# Minibinder variants against an alpha/beta hydrolase fold from Akkermansia glycaniphila

The target is an alpha/beta hydrolase fold from Akkermansia glycaniphila.

Target sequence: MPLIYTQEPLPSPSSGKAVPSCITVFIGGFGDWLTGAFFKTMQRVSFPENPETEWRAYYHWDGGSLGMLHDGCSRILHDLSACSESHPDAALLLCGHSYGASAAMHILRQLPFRRDNVLLLTLDAVSRRQPSHRAGGIRHWINCHLTGPFTPIDTIPRIGGRWGHCGDADMNLTFDSSAIASDGHRYAHNRPLPFLTDASHGSPGALAAMQKIVRSLSV

Starting binder sequence: DEDIFQAYQENILFLVFNPDSEESELILEDLDKYLSPEIIKEMRKAVKYLRDFIKSKSGGSNSFSDLSKEDWKEIKDAIVEFVKKILG

Folding the sequences together gives this model.
């Protein structure tokens, strides 16, 4: 287990990597560089049918005063613009957790390009400063959010402005902190994998739903 | 419980790395609902120690890139040790 979880930016368009069917950008919430809560989650999931055709990136976004990642949105926008020009047919998926989820929406509002295959997956999004209003140009938005009794697990998302249910999303999945997830633990803000993997009775979860969309957009 | 342990680590980490934020003050006020005044007092001391430690190592730039592997281990170990005290 690494001592810290470093960013893994998108590869250069000239890197020689195989042509992507999906470009997936993961944005961790505050402190993910130390805890790896979302980093570990992203290692467990892949969106295109062939994982070898997924270009994957992992960024930190905290918006804080600490110097680390202060300009993460500008870096992410720069990297996305380069890849978008080179690979216009790849699905472009932003998947964010907590503060990283609201940052994903903020990034999408500021895209300096347009394409019809932009996808968003928000996992218990948090922000006092970023509204949950849908950015233009999003083809499909799946929102997962936690509800239920507040405990110390919920202090950061509550103080930070939990978005909750997002009326503009194409799909909302609600999880209750008092319920037991498929892995035998309670749903929790800092354990985002069950938000992706867990289905309601007879319905696929957010991961399966987004995989279906990605496959429909790419070959 | 691992989830509660991790959540307290994240709370302390936020307090350590966001010293000037309004959110940090609100987090401490919220934690006062769950923790005794004695534990909150000790948390403030631990947070101050770690803030001073980071500042002394980063030259006041608030950049994590200036921290060595040993510095990160010190920070992580201190947070873990304090959360163990919180959870008993």
């Amino acid at each position: 287990m690494p001592l810290i979880y470093t960013q893994e930016p998108l590869p250069s368009p000239s890197s020689g990597k195989a042509v992507p069917s999906c470009i997936t950008v993961f944005i961790g919430g505050f402190g993910d560089w130390l805890t790896g809560a979302f980093f570990k989650t992203m290692q467990r999931v892949s969106f295109p049918e062939n994982p070898e055709t997924e270009w994957r990136a992992y960024y930190h976004w905290d918006g804080g005063s600490l110097g680390m990642l202060h300009d993460g949105c500008s870096r992410i926008l720069h990297d996305l613009s380069a890849c978008s020009e080179s690979h216009p047919d790849a699905a472009l998926l932003l998947c964010g957790h907590s503060y990283g989820a609201s940052a994903a929406m903020h990034i999408l509002r500021q895209l300096p390009f347009r394409r019809d295959n932009v996808l968003l997956l928000t996992l218990d999004a948090v922000s006092r400063r970023q509204p949950s209003h849908r950015a233009g140009g999003i083809r499909h938005w799946i929102n997962c959010h936690l509800t239920g009794p507040f405990t110390p697990i919920d202090t950061i998302p509550r103080i930070g402005g939990r978005w909750g249910h997002c009326g503009d999303a194409d799909m909302n999945l609600t999880f209750d902190s008092s319920a037991i997830a498929s892995d035998g633990h309670r749903y929790a803000h800092n354990r985002p994998l069950p938000f992706l993997t867990d289905a309601s009775h007879g319905s696929p979860g957010a991961l399966a739903a987004m995989q279906k969309i990605v496959r429909s957009l790419s070959v | 419980d691992e989830d509660i342990f991790q959540a307290y680590q994240e709370n302390i980490l936020f307090l350590v790395f966001n010293p000037d934020s309004e959110e940090s003050e609100l987090i401490l006020e919220d934690l006062d609902k769950y923790l005794s005044p004695e534990i909150i007092k000790e948390m403030r001391k631990a947070v101050k120690y770690l803030r001073d430690f980071i500042k002394s190592k980063s030259g006041g730039s608030n950049s994590f890139s200036d921290l060595s592997k040993e510095d990160w281990k010190e920070i992580k170990d201190a947070i873990v040790e304090f959360v163990k005290k919180i959870l008993g």

All structures and binding effects described here are computed predictions, and none is a measurement.

## 1. P19I

Binder P19 sits in the loop after helix 1 and has no lasting contact with the target. If P19I is introduced, binding is predicted to weaken, so the starting design remains the running best.

I19 does not engage the target either, and binder Y34 loses touch with target T151. The contacts explain little, but proline restricts the backbone and may help this loop hold its shape.

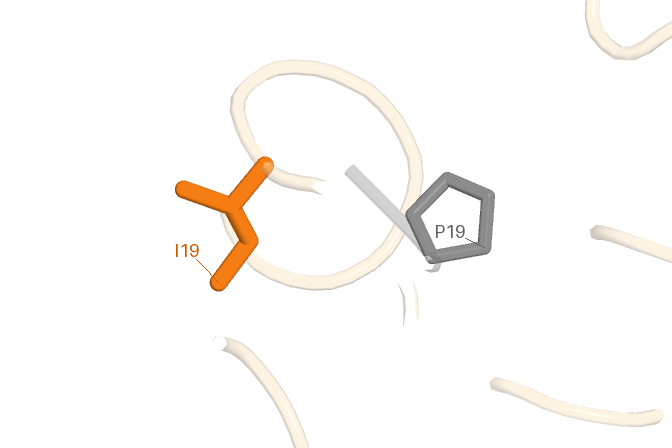
P19I, with the old binder overlaid on the new pose, the old side chain gray and the new one orange; target residues, blue in these close-ups, are too distant to appear here. Only one of the repeated predictions is pictured each time, with dashes for its possible hydrogen bonds; a bond that most other predictions lack is treated as absent in the text.

## 2. L31M

Binder L31, in helix 2, only grazes target T155. Per the model, binding after L31M moves upward, and this variant becomes the running best.

M31 makes no consistent target contact. Elsewhere, binder D3 reaches target I153, binder N11 shifts from target I156 to T155, and binder Y34 leaves target T151. The benefit looks indirect: flexible methionine may let the binder's helices settle differently.

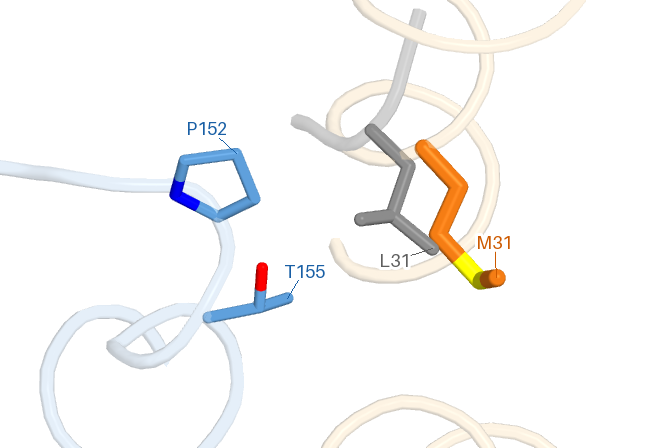
L31M beside target P152 and T155.

## 3. W72K

Binder W72, in helix 4, rests against target I4 and W33. With W72K, predicted binding goes up, and the substitution is carried forward.

K72 keeps both partners. Binder K73 trades target L3 for M1 and I4, and binder Q9 meets target L34, while binder D3 loses its packing against target R191. Lysine's carbon chain can cover a hydrophobic surface with its charged tip in water, and its slimmer shape may leave more room for the target's N-terminal segment.

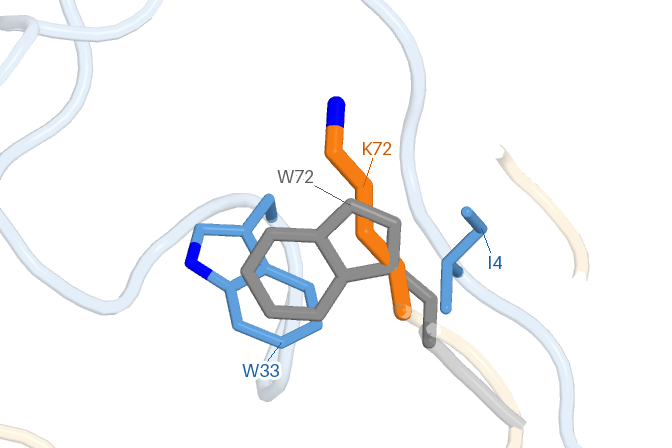
W72K with target I4 and W33.

## 4. F64V

Binder F64, in the loop before helix 4, leans on target W33. In the event of F64V, predicted affinity increases, making L31M/W72K/F64V the running best.

V64 still touches target W33 and adds D62, although binder F17 parts from target F30 and binder K76 from target I4. As at position 72, an aromatic ring appears unnecessary beside target W33, and a compact hydrophobic group may fit more easily.

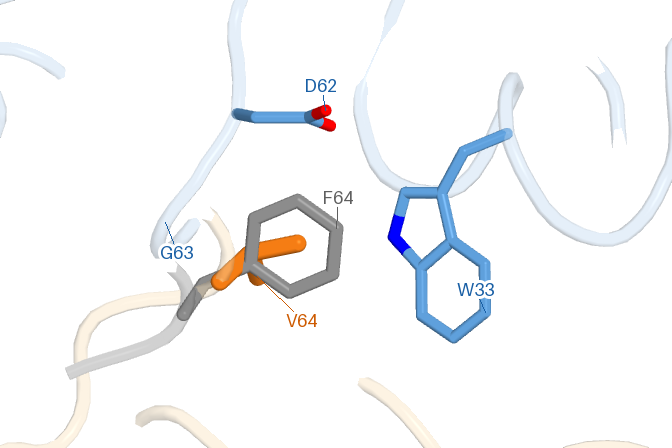
F64V with target W33, D62 and G63.

## 5. A7S

Binder A7, in helix 1, lies against target I153. If A7S is introduced, binding is expected to weaken, and the running best keeps alanine.

S7 stays on target I153 and hydrogen-bonds to its backbone. However, binder I4 loses target P152, and binder Q6 loses its hydrogen bond to the backbone of target N190. A hydroxyl in this nonpolar spot may cost more than its new bond repays, and serine also favors a helix less than alanine does.

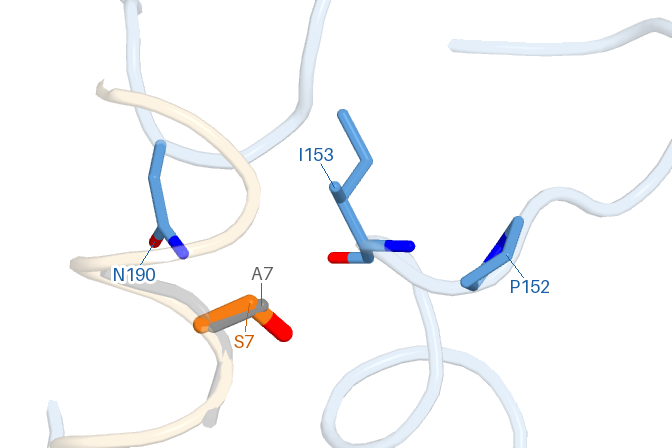
A7S with target P152, I153 and N190.

## 6. N11T

Binder N11, in helix 1, contacts target T155. Per the model, binding after N11T moves downward relative to the running best, so N11 stays.

T11 gives up target T155 and only brushes I156. Binder F14 and E23 gain target L66, but the hydrogen bond from binder E10 to target N190 disappears, as do the contacts of binder K73 with target M1 and binder D77 with target P2. Threonine branches close to the backbone, which may sit awkwardly in this helix and shift the pose.

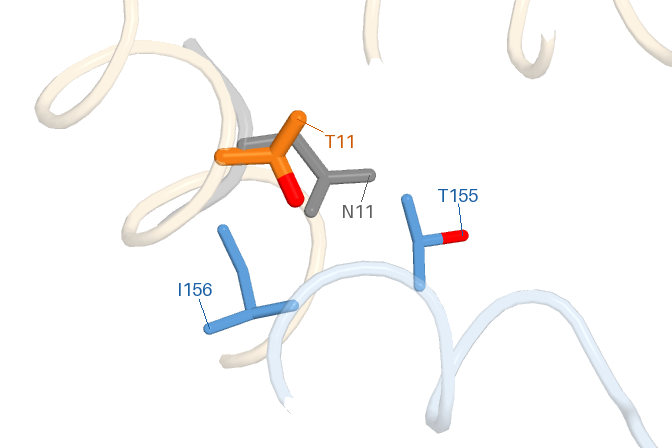
N11T with target T155 and I156.

## 7. D3A/N18F

Binder D3, in helix 1, touches target I153 and forms a salt bridge with R191. Binder N18, in the following loop, only skims target F30, G64, S65 and L66. With D3A/N18F, predicted binding stays about level, and neither substitution is kept.

A3 lacks the salt bridge but hydrogen-bonds through its backbone to target N190. F18 settles against target F30, W61, G63 and L66, and binder F17 regains target F30. Binder Q6 and E10 lose their hydrogen bonds to target N190. Better hydrophobic coverage may offset the polar losses, but the two substitutions cannot be judged separately.

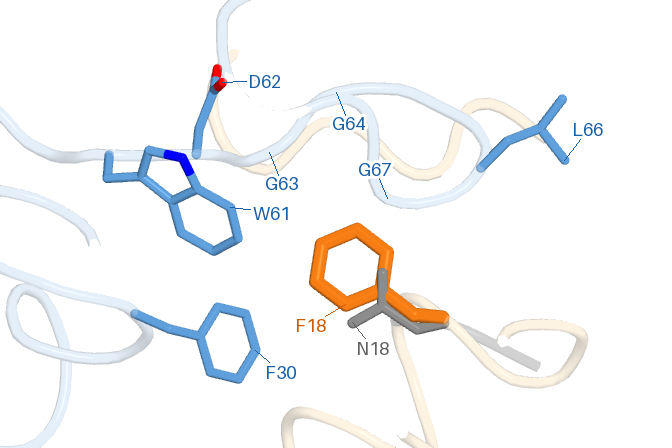
N18F, from the D3A/N18F variant, with target F30, W61, D62, G63, G64, L66 and G67.

## 8. E10Q

Binder E10, in helix 1, lies against target T35 and hydrogen-bonds to N190. In the event of E10Q, computed affinity stays roughly where it is, and the running best is unchanged.

Q10 keeps the bond to target N190 and adds one to the backbone of target F30, but leaves T35. Binder F14 gains target L66 and binder D30 packs closer to target R158, while binder Q6 loses its bond to target N190. The negative charge at position 10 seems dispensable, and rearranging its hydrogen bonds brings no evident benefit.

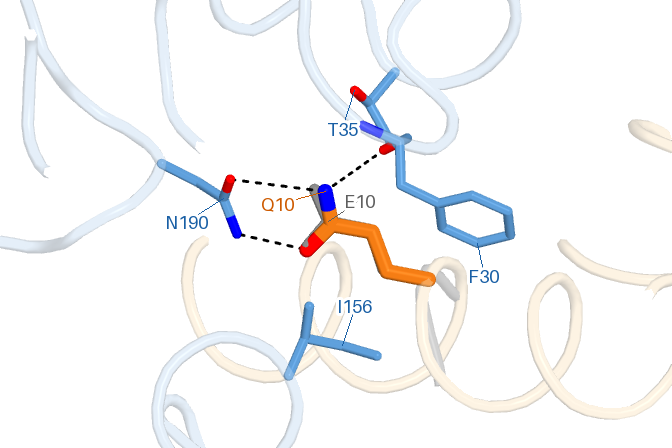
E10Q with target F30, T35, I156 and N190.

## 9. E10L/N18F

In the running best, binder E10 still contacts target T35 and N190, and binder N18 lies at the fringe of target F30 and the G64–L66 loop. If E10L/N18F is introduced, binding is predicted to improve. Both substitutions join the running best.

L10 nestles against target G31 and T35, while F18 covers target F30, L66 and L69. Binder F14 and E23 also reach target L66, and E23 forms a salt bridge with target R128. The hydrogen bonds from binder positions 6 and 10 to target N190 are gone.

A broader hydrophobic face around target F30 plausibly outweighs those bonds. Neither substitution is tested alone, and N18F gives no net predicted gain alongside D3A, so the credit belongs to the pair.

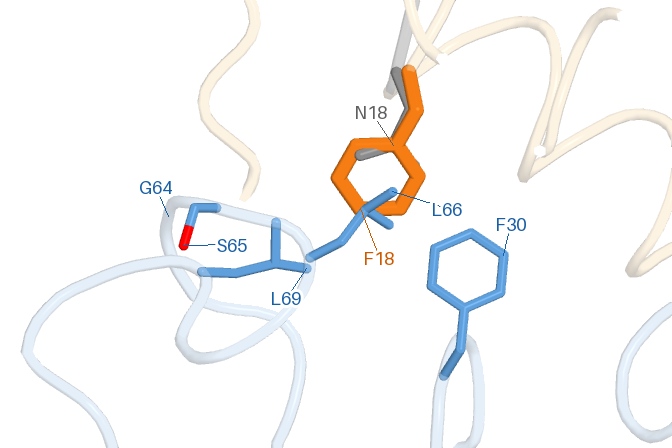
N18F, from the E10L/N18F variant, with target F30, G64, S65, L66 and L69.

## 10. S65K

Binder S65, in the loop before helix 4, makes glancing contact with target H70. Per the model, binding after S65K moves neither clearly up nor down, and the substitution is not retained.

K65 finds no regular partner. Binder E23 loses target L66 and its salt bridge to R128, and binder S63 loses a hydrogen bond to target H70. The lysine probably faces water, and these peripheral contacts appear to matter little.

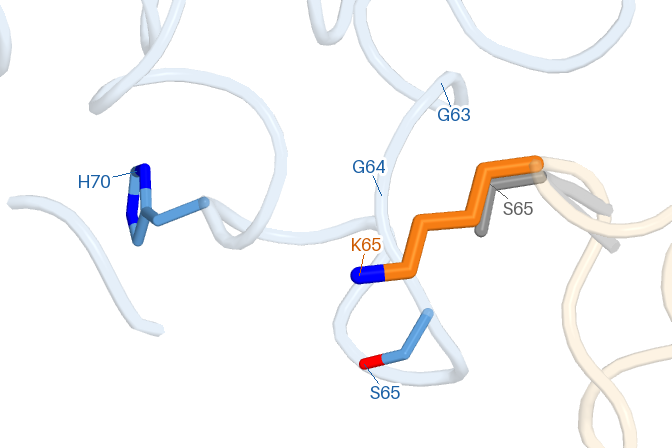
S65K with target G63, G64, S65 and H70.

## 11. K76F

Binder K76, in helix 4, lies against target P2, L3 and L34 and hydrogen-bonds to the backbones of L3 and L34. With K76F, predicted binding goes down, so the lysine stays.

F76 retains only the packing against target L34. Binder Q9 loses target L34, binder K69 loses target T6, and binder S63 no longer bonds to target H70. Lysine seems to do two jobs here: its chain meets nonpolar side chains while its amino group donates hydrogen bonds to backbone carbonyls. Phenylalanine cannot do the second.

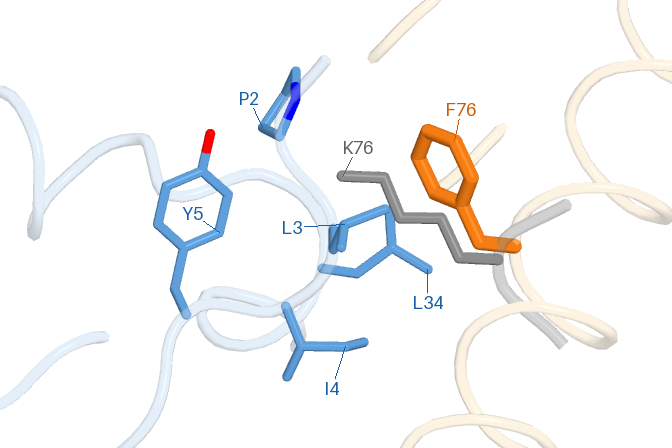
K76F with target P2, L3, I4, Y5 and L34.

## 12. D66Y

Binder D66, also in the loop before helix 4, has no persistent target partner. In the event of D66Y, modelled affinity is about the same, and the running best keeps D66.

Y66 likewise stays clear of the target. Binder F17 gains target W33, while the links from binder Q9, E23 and S63 to target L34, R128 and H70, respectively, drop out. The ring apparently has no target surface to cover from this position.

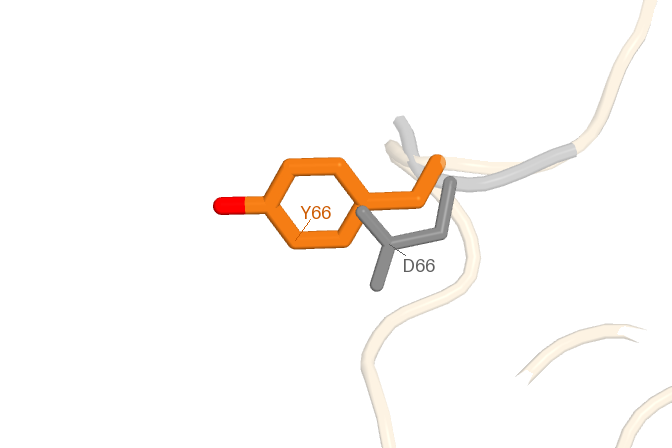
D66Y, with no target residue near enough to be drawn.

## 13. A7S/F14V

Binder A7 rests on target I153, and binder F14, further along helix 1, spans target F30, L66, Y99 and I156. If A7S/F14V is introduced, binding is expected to weaken, and both substitutions are set aside.

S7 keeps target I153 and hydrogen-bonds to D154. V14 holds target F30 and I156 but no longer reaches L66 or Y99. Binder Y8 gains target I153 and binder N11 bonds to target T155, whereas binder D3 loses target I153 and R191, and binder I4 loses target P152. Valine probably underfills the hydrophobic site, but A7S alone is already unfavorable in variant 5, so the share due to F14V is unknown.

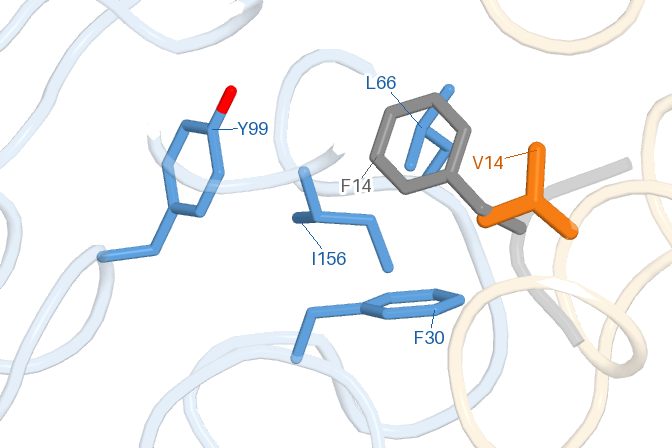
F14V, from the A7S/F14V variant, with target F30, L66, Y99 and I156.

## 14. A7S/K76R

Binder A7 contacts target I153, while binder K76 touches target P2, L3 and L34 and bonds to the backbones of the latter two. Per the model, binding after A7S/K76R moves downward, leaving the running best as it is.

S7 touches target I153 without a hydrogen bond. R76 lies against target P2, I4 and L34 and bonds to the backbone of P2 in place of L3 and L34. Binder Q9 loses target L34, and binder E22 loses a salt bridge to target R128. Binder I4 loses target P152, as in every A7S variant. Arginine's broad tip may not fit where lysine's does, though the serine could account for the decline.

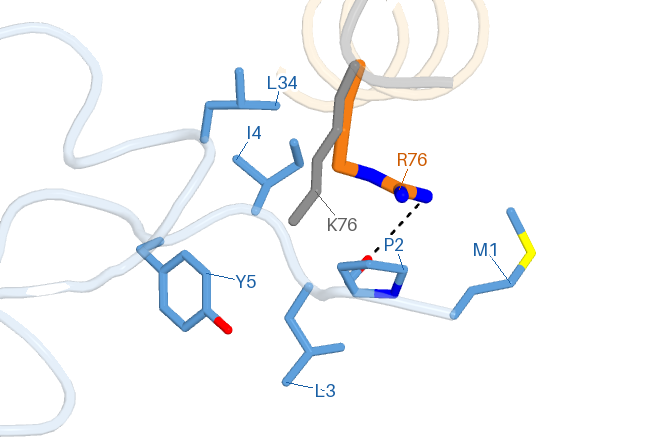
K76R, from the A7S/K76R variant, with target M1, P2, L3, I4, Y5 and L34.

## 15. D77E

Binder D77, in helix 4, sits against target P2. With D77E, predicted binding stays essentially put, and the substitution is not carried forward.

E77 only grazes target P2. The salt bridge from binder E23 to target R128 and the hydrogen bond from binder S63 to target H70 also lapse. This edge position seems to tolerate either acid.

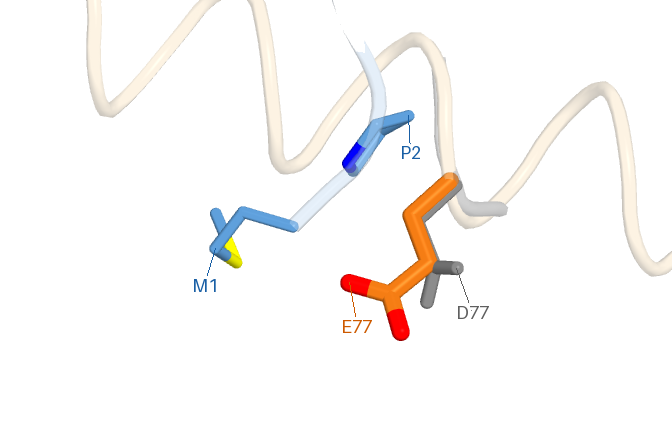
D77E with target M1 and P2.

## The resulting design

The best design overall is E10L/N18F/L31M/F64V/W72K. It is predicted to bind far better than the starting design, and its interface is modelled with confidence.

Final binder sequence: DEDIFQAYQLNILFLVFFPDSEESELILEDMDKYLSPEIIKEMRKAVKYLRDFIKSKSGGSNSVSDLSKEDKKEIKDAIVEFVKKILG

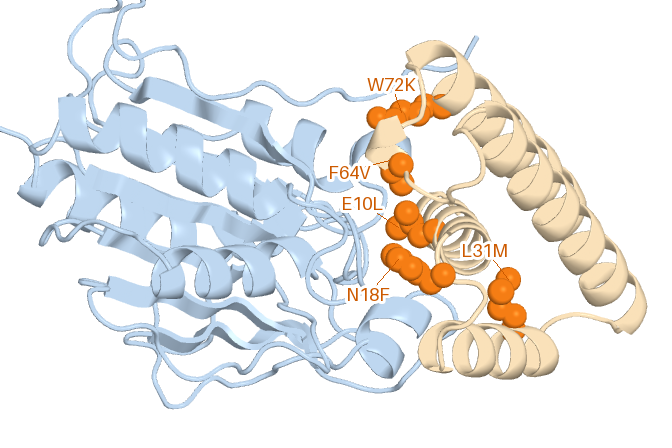
The whole final complex, with the target pale blue, the binder pale orange and the side chains that differ from the start as orange spheres.

## What this target wants from a binder

The predictions favor a continuous hydrophobic face over target F30, W33, L34, L66 and I156, supplied by binder L10, L13, F14 and F18. L10 and F18 are supported as a pair. Beside target W33, they prefer valine at binder position 64 and lysine at 72 to the original aromatic rings.

Along target P152–I159, the modelled interface uses small, nonpolar binder A7 together with binder I4, L26, I27 and Y34, the last four untested by substitution. Asparagine is favored over threonine at binder position 11, and methionine at 31 appears to help indirectly.

At the target's N-terminus, the predictions favor lysine at binder position 76, which combines packing with hydrogen bonds to the target backbone. Acidic binder residues line the rim, with D3 facing target R191, D30 facing R158, and E22 and E23 facing R128, though the E23 bridge to R128 can lapse at little predicted cost.

The predictions argue against serine at binder position 7, threonine at 11, isoleucine at 19 and phenylalanine at 76. F14V and K76R are doubtful, since each appears only alongside A7S. The substitutions tried at peripheral binder positions 65, 66 and 77 offer no predicted gain.